Designing a nanobody against a DUF2922 domain-containing protein

The target is a DUF2922 domain-containing protein from Bacillaceae: MSTRNLEMRFQNDENRTVTVRVPNPREDVTAEEISTVMDDILTHNVLSGTAHTIHTKVGARIVSRDIEDIAIP

The starting nanobody, numbered sequentially along its chain: QVQLVETGGGLVQTGGSLRLSCKASGRTFISGATGWFRQAPGKERDFVAKITLLNDATTYADSVKGRFTISRDNASNMVYLLMNNLKPEDTAVYYCAASYRLYGDYVDPDEYDYWGQGTQVTVSS

Predicted structure:
Amino acid sequence: MSTRNLEMRFQNDENRTVTVRVPNPREDVTAEEISTVMDDILTHNVLSGTAHTIHTKVGARIVSRDIEDIAIP
Amino acid sequence: QVQLVETGGGLVQTGGSLRLSCKASGRTFISGATGWFRQAPGKERDFVAKITLLNDATTYADSVKGRFTISRDNASNMVYLLMNNLKPEDTAVYYCAASYRLYGDYVDPDEYDYWGQGTQVTVSS
Repeated sequence: MSTRNLEMRFQNDENRTVTVRVPNPREDVTAEEISTVMDDILTHNVLSGTAHTIHTKVGARIVSRDIEDIAIP
Repeated sequence: QVQLVETGGGLVQTGGSLRLSCKASGRTFISGATGWFRQAPGKERDFVAKITLLNDATTYADSVKGRFTISRDNASNMVYLLMNNLKPEDTAVYYCAASYRLYGDYVDPDEYDYWGQGTQVTVSS
């Protein structure tokens, strides 16, 4: 089973990394689109539940996970 | 600020089809979700459909499933609502809305940050 997640990484006012994950991103998503979304998150401060304000884009990555179940008798 | 402009509304007969378009001016992308809502006279603004930018995830109101299709064109950054098999009860002002939030079910109007002025769709008997 294979899953893909887009991870958008930010730094908060305690210099800790905050990661926003989007499951199953489009295959054709571009860096420009991701950067624009990250800018919107910073401008609108739309993350709920955090005590610390994010202020800087650190980076983005796509993390793929493959899981193979092994049957045990 | 983002301005949303709907086009494609009009008068159509029962069983007919219409395609609405939504364009955001002032920027290239709508970062979270784009949704369509509709409001008949004397009624609240009802959810119709939404699509998200980063994963093209869609949701439809039960009353339009199988008849309406929401889609995006990446090249133009347009969002479309194709409405097939229209019924008189589909008559309403249709609004395009945008949310920059990356979480939520996007069915509540309060989750949306920008709204268009609306386009009238009238379905005659």

Every structure here is a computed model of target and binder, and every binding outcome is a prediction, not a measurement.

1. The first candidate is D56N, in the binder's CDR2, where the aspartate rests against the target's R26. Following D56N, predicted binding is enhanced, and this becomes the incumbent. N56 still rests against R26, while the binder's N55 picks up the target's V22 and its L54 loses L6. Removing a negative charge beside an arginine is not an obvious way to improve binding, and these small shifts don't clearly explain it.

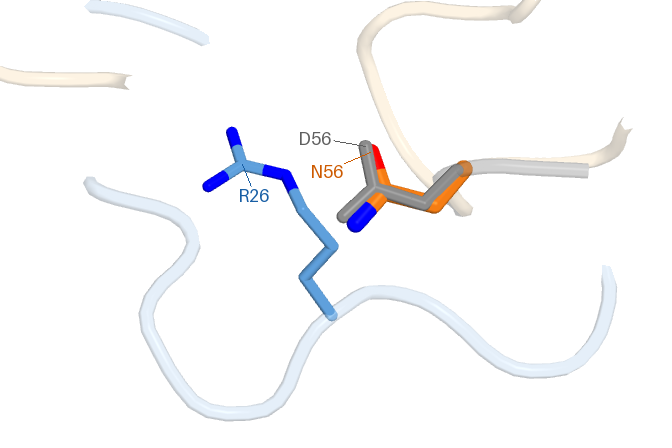
D56N beside the target's R26, with the old side chain in gray, the new one in orange and the target in blue. Dashes in these pictures mark polar contacts in a single prediction; some don't hold up in repeat predictions, and the text doesn't count them.

2. Next is S31R+N56K. In CDR1, S31 sits against V37 and D40 on a target helix and hydrogen-bonds to D40, while N56 touches R26. This variant is predicted to bind far less tightly than the incumbent and is dropped. The model cannot place it reliably on the target. Arginine may crowd the serine's spot, or lysine may be repelled by R26, but the effects can't be separated.

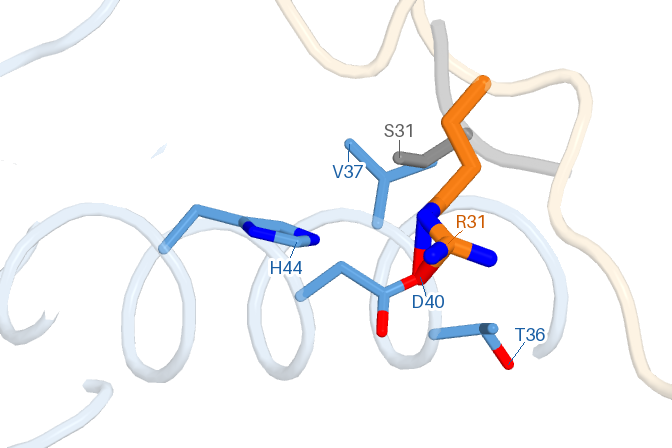
S31R with the target's T36, V37, D40 and H44.

3. L54Y changes a CDR2 leucine that nestles against the target's M8, V22 and V37, its backbone hydrogen-bonded to the backbone of R26. The prediction is a much worse binder, so leucine stays. No dependable binding arrangement emerges. A likely reason is that this hydrophobic patch, where the target's strands meet its helix, has too little room for a rigid ring with a polar tip.

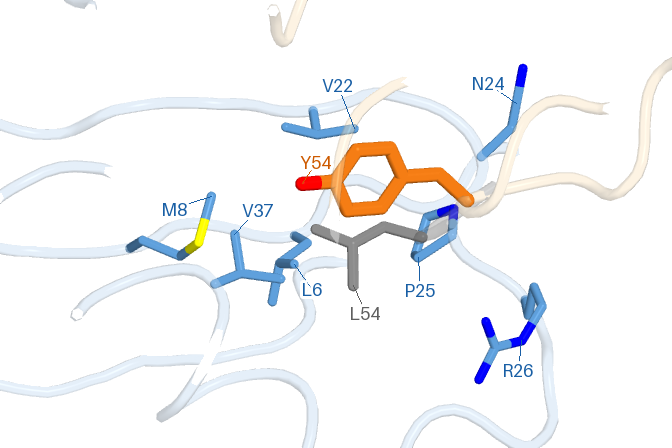
L54Y among the target's L6, M8, V22, R26 and V37.

4. N55F replaces a CDR2 asparagine that touches the target's V22 and hydrogen-bonds to the backbone of P23. The N55F variant is a weaker predicted binder than the incumbent and is set aside. F55 lies against V22, N24 and P25, and the binder's L53 and L54 gain contact with E33 and L6, respectively. Phenylalanine cannot make the hydrogen bond, though, and the extra packing apparently fails to compensate.

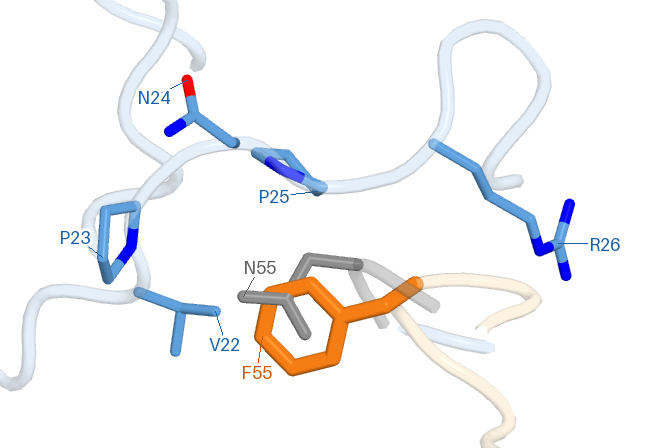
N55F alongside the target's V22, P23, N24 and P25.

5. R101K alters a CDR3 arginine that has no consistent contact with the target. Following R101K, predicted binding is essentially unaltered, and the incumbent stands. Lysine finds no steady partner either, as one might expect when one long, positive side chain replaces another outside the main contact area.

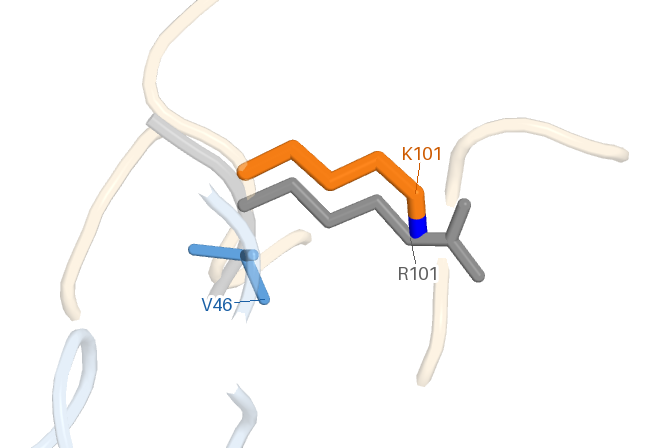
R101K with the target's V46.

6. L102Y+Y103R changes adjacent CDR3 residues. L102 leans on the target's V37 and I41, while Y103 only grazes V20, R21 and L47. The variant is expected to bind about as tightly as the incumbent and is not adopted. Y102 keeps I41 and trades V37 for V20, and R103 just brushes S48. Position 102 seems able to fit a ring by using a different part of the hydrophobic surface, although the substitutions could be offsetting each other.

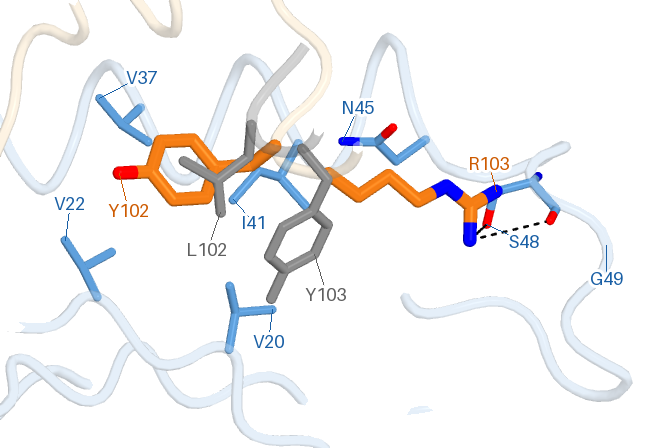
L102Y+Y103R with the target's V20, V37, I41 and S48.

7. L54I swaps the leucine lying against the target's M8, V22 and V37 for its isomer. The modeling points to a worse binder, and L54 remains. I54 keeps V22, V37 and the backbone bond to R26, but touches L6 and P25 in place of M8, and the neighboring N55 loses V22. Isoleucine branches closer to the backbone, so the result suggests that shape matters here even when size and hydrophobicity are matched.

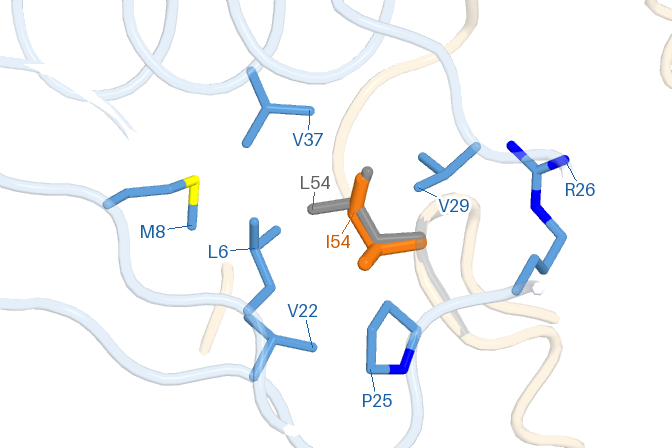
L54I among the target's L6, M8, V22, P25, R26 and V37.

8. L54Y+N55W replaces both the leucine on the target's hydrophobic patch and the asparagine bonded to the backbone of P23. This variant is a far weaker predicted binder than the incumbent and is discarded. Its position on the target is left unresolved. L54Y did the same alone, so we learn little about tryptophan except that it offers no rescue.

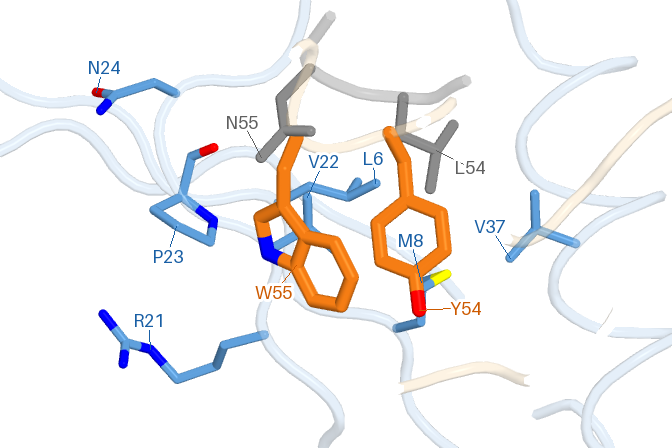
L54Y+N55W laid onto the earlier design's pose, with the target's L6, M8, V22, P23 and V37.

9. In L53M+R101P, the CDR2 leucine hydrogen-bonds to the target's R26 through its backbone, and the CDR3 arginine has no lasting contact. Following the pair, predicted binding is about the same, so neither is kept. M53 preserves the backbone bond, and P101 now touches D40 and I41. Elsewhere, the binder's N74 gains a hydrogen bond to E33 and its F29 loses E32. New contacts evidently need not add up to an improvement.

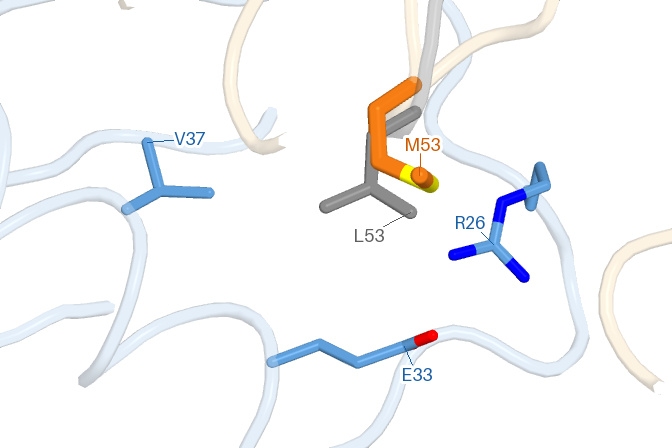
L53M with the target's R26, E33 and V37.

10. Y100A trims a CDR3 tyrosine that rests on H44 of the target's helix. The variant is predicted to bind less tightly than the incumbent, which keeps its tyrosine. A100 makes no steady contact, and although the binder's L54 regains L6, that is not enough. A lone methyl group probably leaves too little bulk at this edge of the interface.

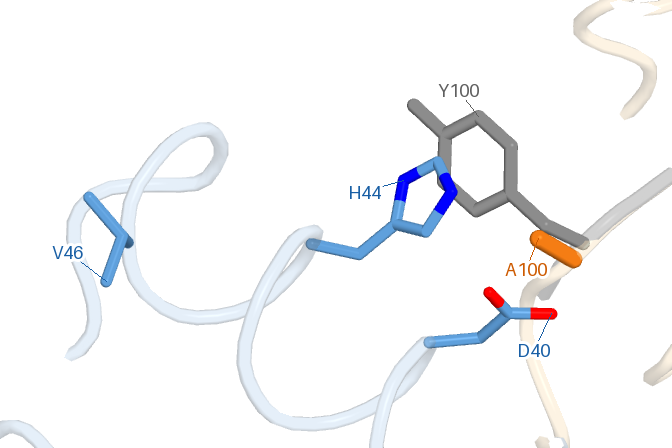
Y100A with the target's D40, H44 and V46.

11. Y100F+Y103Q changes the tyrosine on H44 together with the one that skims the target's V20, R21 and L47. This is predicted to be a neutral change, and the incumbent holds. F100 lies against D40 instead of H44, and Q103 has no regular partner. Unless the effects cancel, neither the hydroxyl at 100 nor the ring at 103 seems essential in this design.

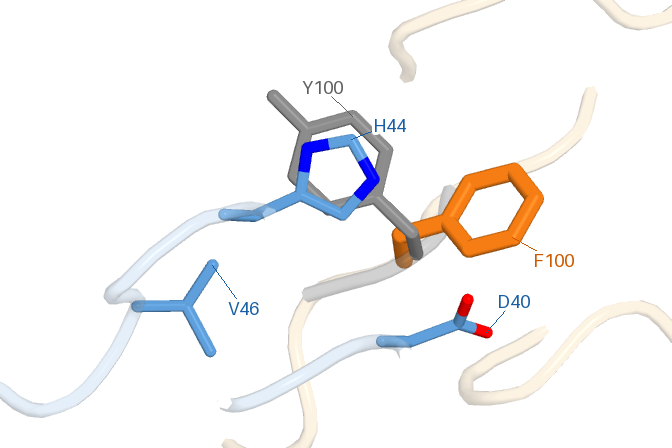
Y100F with the target's D40, H44 and V46.

12. L53E+L54Y alters the CDR2 leucines whose backbones hydrogen-bond to the target's R26, with L54 also touching M8, V22 and V37. The variant is a much weaker binder in the model and goes no further. No trustworthy complex is found. Glutamate could be unwelcome near the target's E33, but L54Y is sufficient to account for the result.

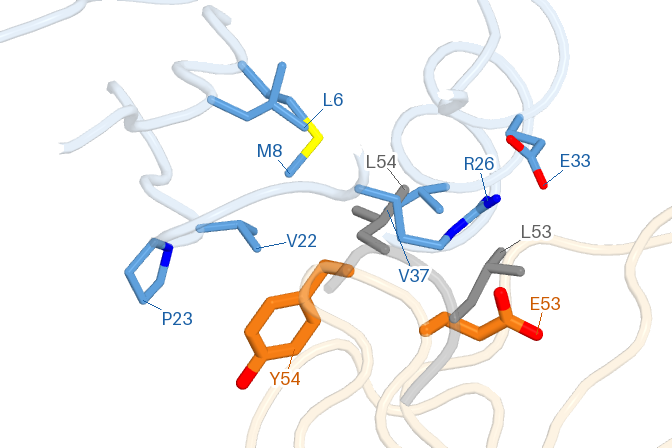
L53E+L54Y laid onto the earlier design's pose, with the target's M8, V22, R26, E33 and V37.

13. L54W+N55L again replaces the leucine on M8, V22 and V37, along with the asparagine that touches V22 and bonds to P23. Following these substitutions, predicted binding is sharply reduced, and both are rejected. The model settles on no convincing placement. Tryptophan may overfill the space, as tyrosine seems to, but leucine at 55 also gives up a hydrogen-bonding side chain, so neither can be singled out.

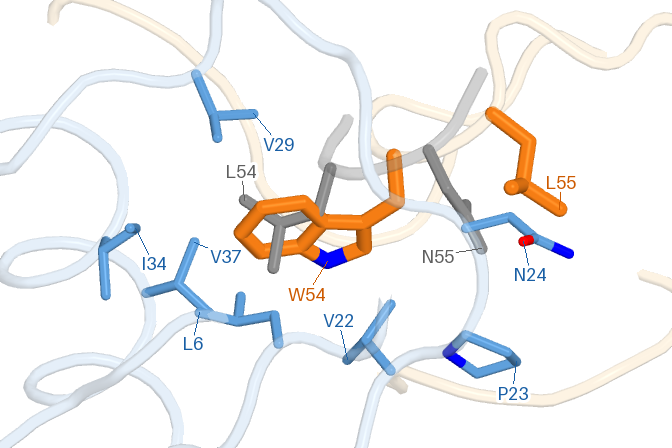
L54W+N55L with the target's L6, V22, P23 and V37.

14. L102M exchanges the CDR3 leucine on the target's V37 and I41 for a more flexible hydrophobic residue. The variant is computed to bind about as tightly as the incumbent, so L102 stays. M102 holds those contacts and reaches V20 too, while the binder's F29 slips off E32. This surface appears less particular about shape than the one around position 54.

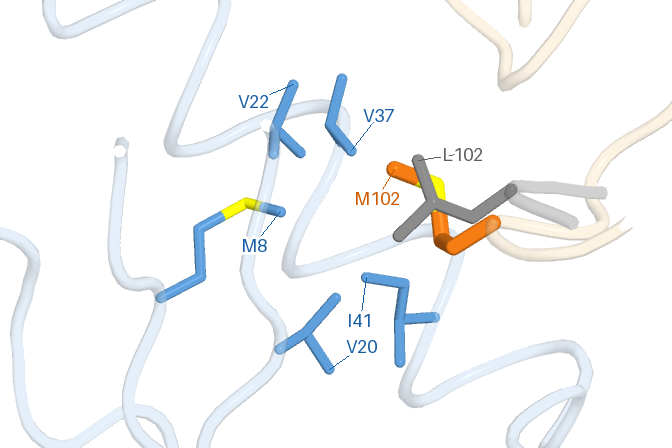
L102M with the target's V20, V37 and I41.

15. Y100M puts methionine in place of the tyrosine on the target's H44. The predicted effect is neutral, and the incumbent is unchanged. M100 makes only glancing contact with D40. Since methionine and phenylalanine are tolerated where alanine is not, a sizable side chain may matter more than the H44 contact itself, though the contacts alone don't show why.

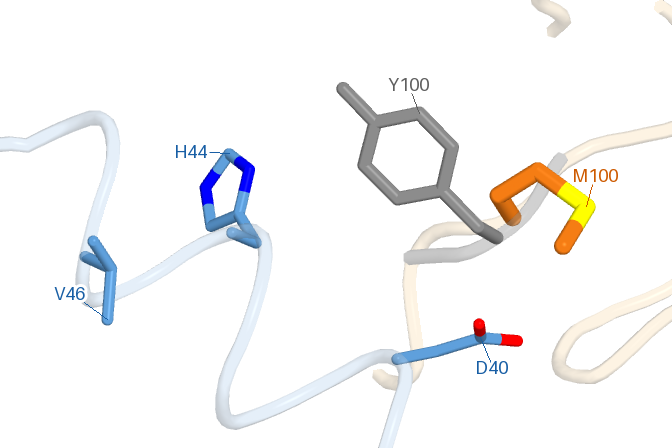
Y100M with the target's D40, H44 and V46.

16. L53F changes the leucine whose steady link to the target is a backbone hydrogen bond to R26. The L53F variant is a stronger predicted binder and becomes the incumbent, carrying N56 with it. F53 keeps that bond and lays its ring against E33 and V37 on the helix. The binder's L54 adds L6 and its framework residue R72 settles against R26, while F29 loses E32. The ring probably fills space that leucine and methionine leave open.

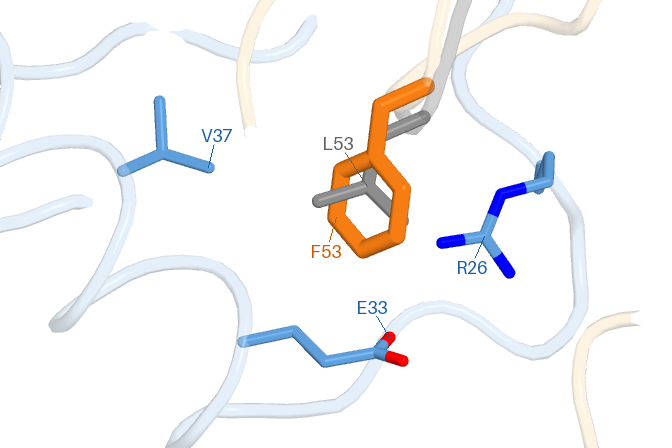
L53F with the target's R26, E33 and V37.

17. F29V+S31R changes CDR1, where F29 covers the target's E33 and T36, and S31 touches V37 and hydrogen-bonds to D40. This variant is predicted to bind less tightly than the incumbent and is dropped. V29 loses steady contact, and the binder's R72 no longer packs against R26. R31 lies along T36 and V37 and forms a salt bridge with D40, so arginine can be accommodated here. The missing ring is a plausible cause of the decline, but neither substitution is tested alone.

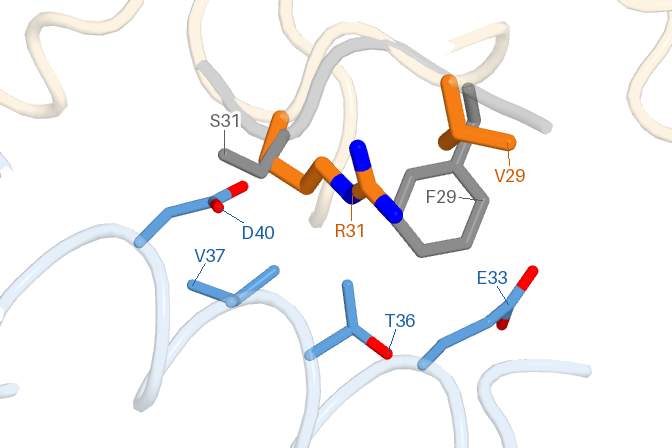
F29V+S31R with the target's E33, T36, V37 and D40.

18. F53Y adds a hydroxyl to the ring that sits on the target's E33 and V37. The prediction is a worse binder, so F53 is retained. Y53 keeps V37 and the backbone bond to R26, and it hydrogen-bonds to E33. However, the binder's F29 loses E33, R72 loses its packing on R26, and N74 loses its hydrogen bond to D28. Making room for the hydroxyl seems to disturb more than the new bond repays.

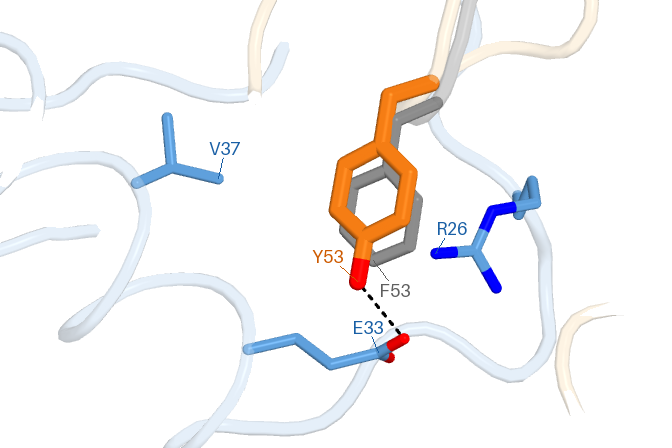
F53Y with the target's R26, E33 and V37.

19. N56D+L102I restores aspartate where asparagine touches the target's R26, and swaps the leucine on V37 and I41 for isoleucine. Following N56D+L102I, predicted binding is enhanced, and this becomes the incumbent. D56 still rests on R26, while I102 keeps I41 and exchanges V37 for V20. Isoleucine may fit this surface better, or aspartate may now benefit from the nearby positive charge. Neither can take the credit alone, especially as the opposite change at 56 was favored earlier.

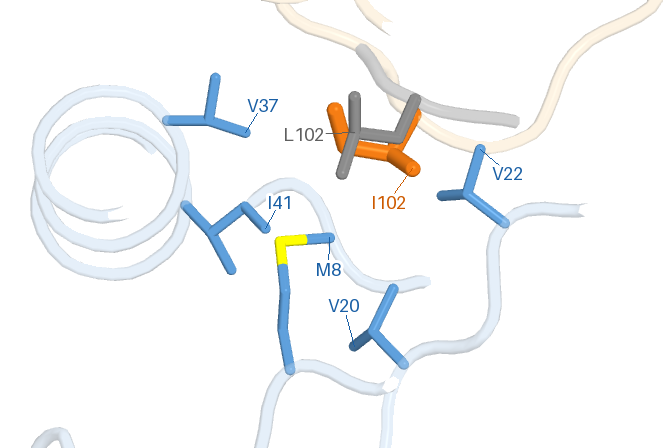
L102I with the target's M8, V20, V22, V37 and I41.

That last incumbent is the best design overall. With position 56 back at aspartate, it differs from the start only by L53F+L102I. It is predicted to bind far better than the starting nanobody, with moderate confidence in the modeled interface.

The final sequence is: QVQLVETGGGLVQTGGSLRLSCKASGRTFISGATGWFRQAPGKERDFVAKITFLNDATTYADSVKGRFTISRDNASNMVYLLMNNLKPEDTAVYYCAASYRIYGDYVDPDEYDYWGQGTQVTVSS

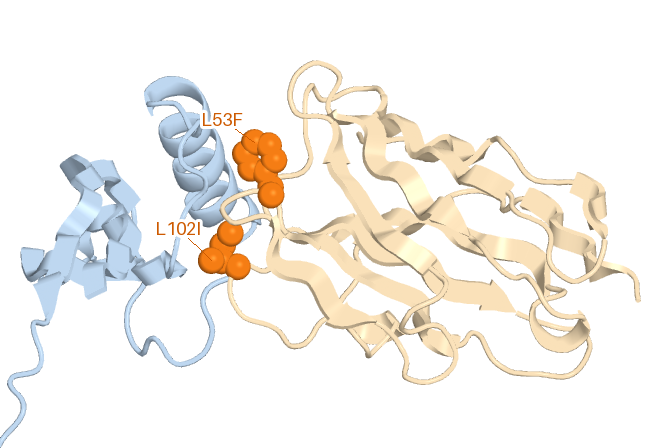
The whole final complex, with the target in pale blue, the binder in pale orange and the side chains that differ from the start as orange spheres.

So what does this target want from a binder? Above all, the predictions favor a closely fitted CDR2. Leucine at 54 sits on the target's L6, M8, V22 and V37, phenylalanine at 53 covers E33 and V37, and both backbones hydrogen-bond to R26. Asparagine at 55 bonds to the backbone of P23. Position 56 lies against R26, with no settled preference between aspartate and asparagine, and framework residue N74 hydrogen-bonds to R26 and D28.

Along the target's helix, the favored design keeps CDR1 intact: R27 forms a salt bridge with D40, S31 hydrogen-bonds to the same residue, and F29 covers E33 and T36. R27 and N74 are never varied, so their importance rests on modeled contacts alone.

CDR3 is more forgiving. The predictions favor a sizable side chain at 100, near D40 and H44, and a largely hydrophobic one at 102, where the best design sets isoleucine against V20 and I41. Positions 101 and 103 tolerate the changes tried, although in the final model Y103 touches V20 and hydrogen-bonds to the backbone of R21.

The predictions argue most strongly against large aromatic residues at 54, where even isoleucine falls short. They also disfavor tyrosine at 53, phenylalanine at 55, alanine at 100 and both combinations containing S31R. On this surface, they favor packing that preserves the surrounding hydrogen bonds over new contacts gained at their expense.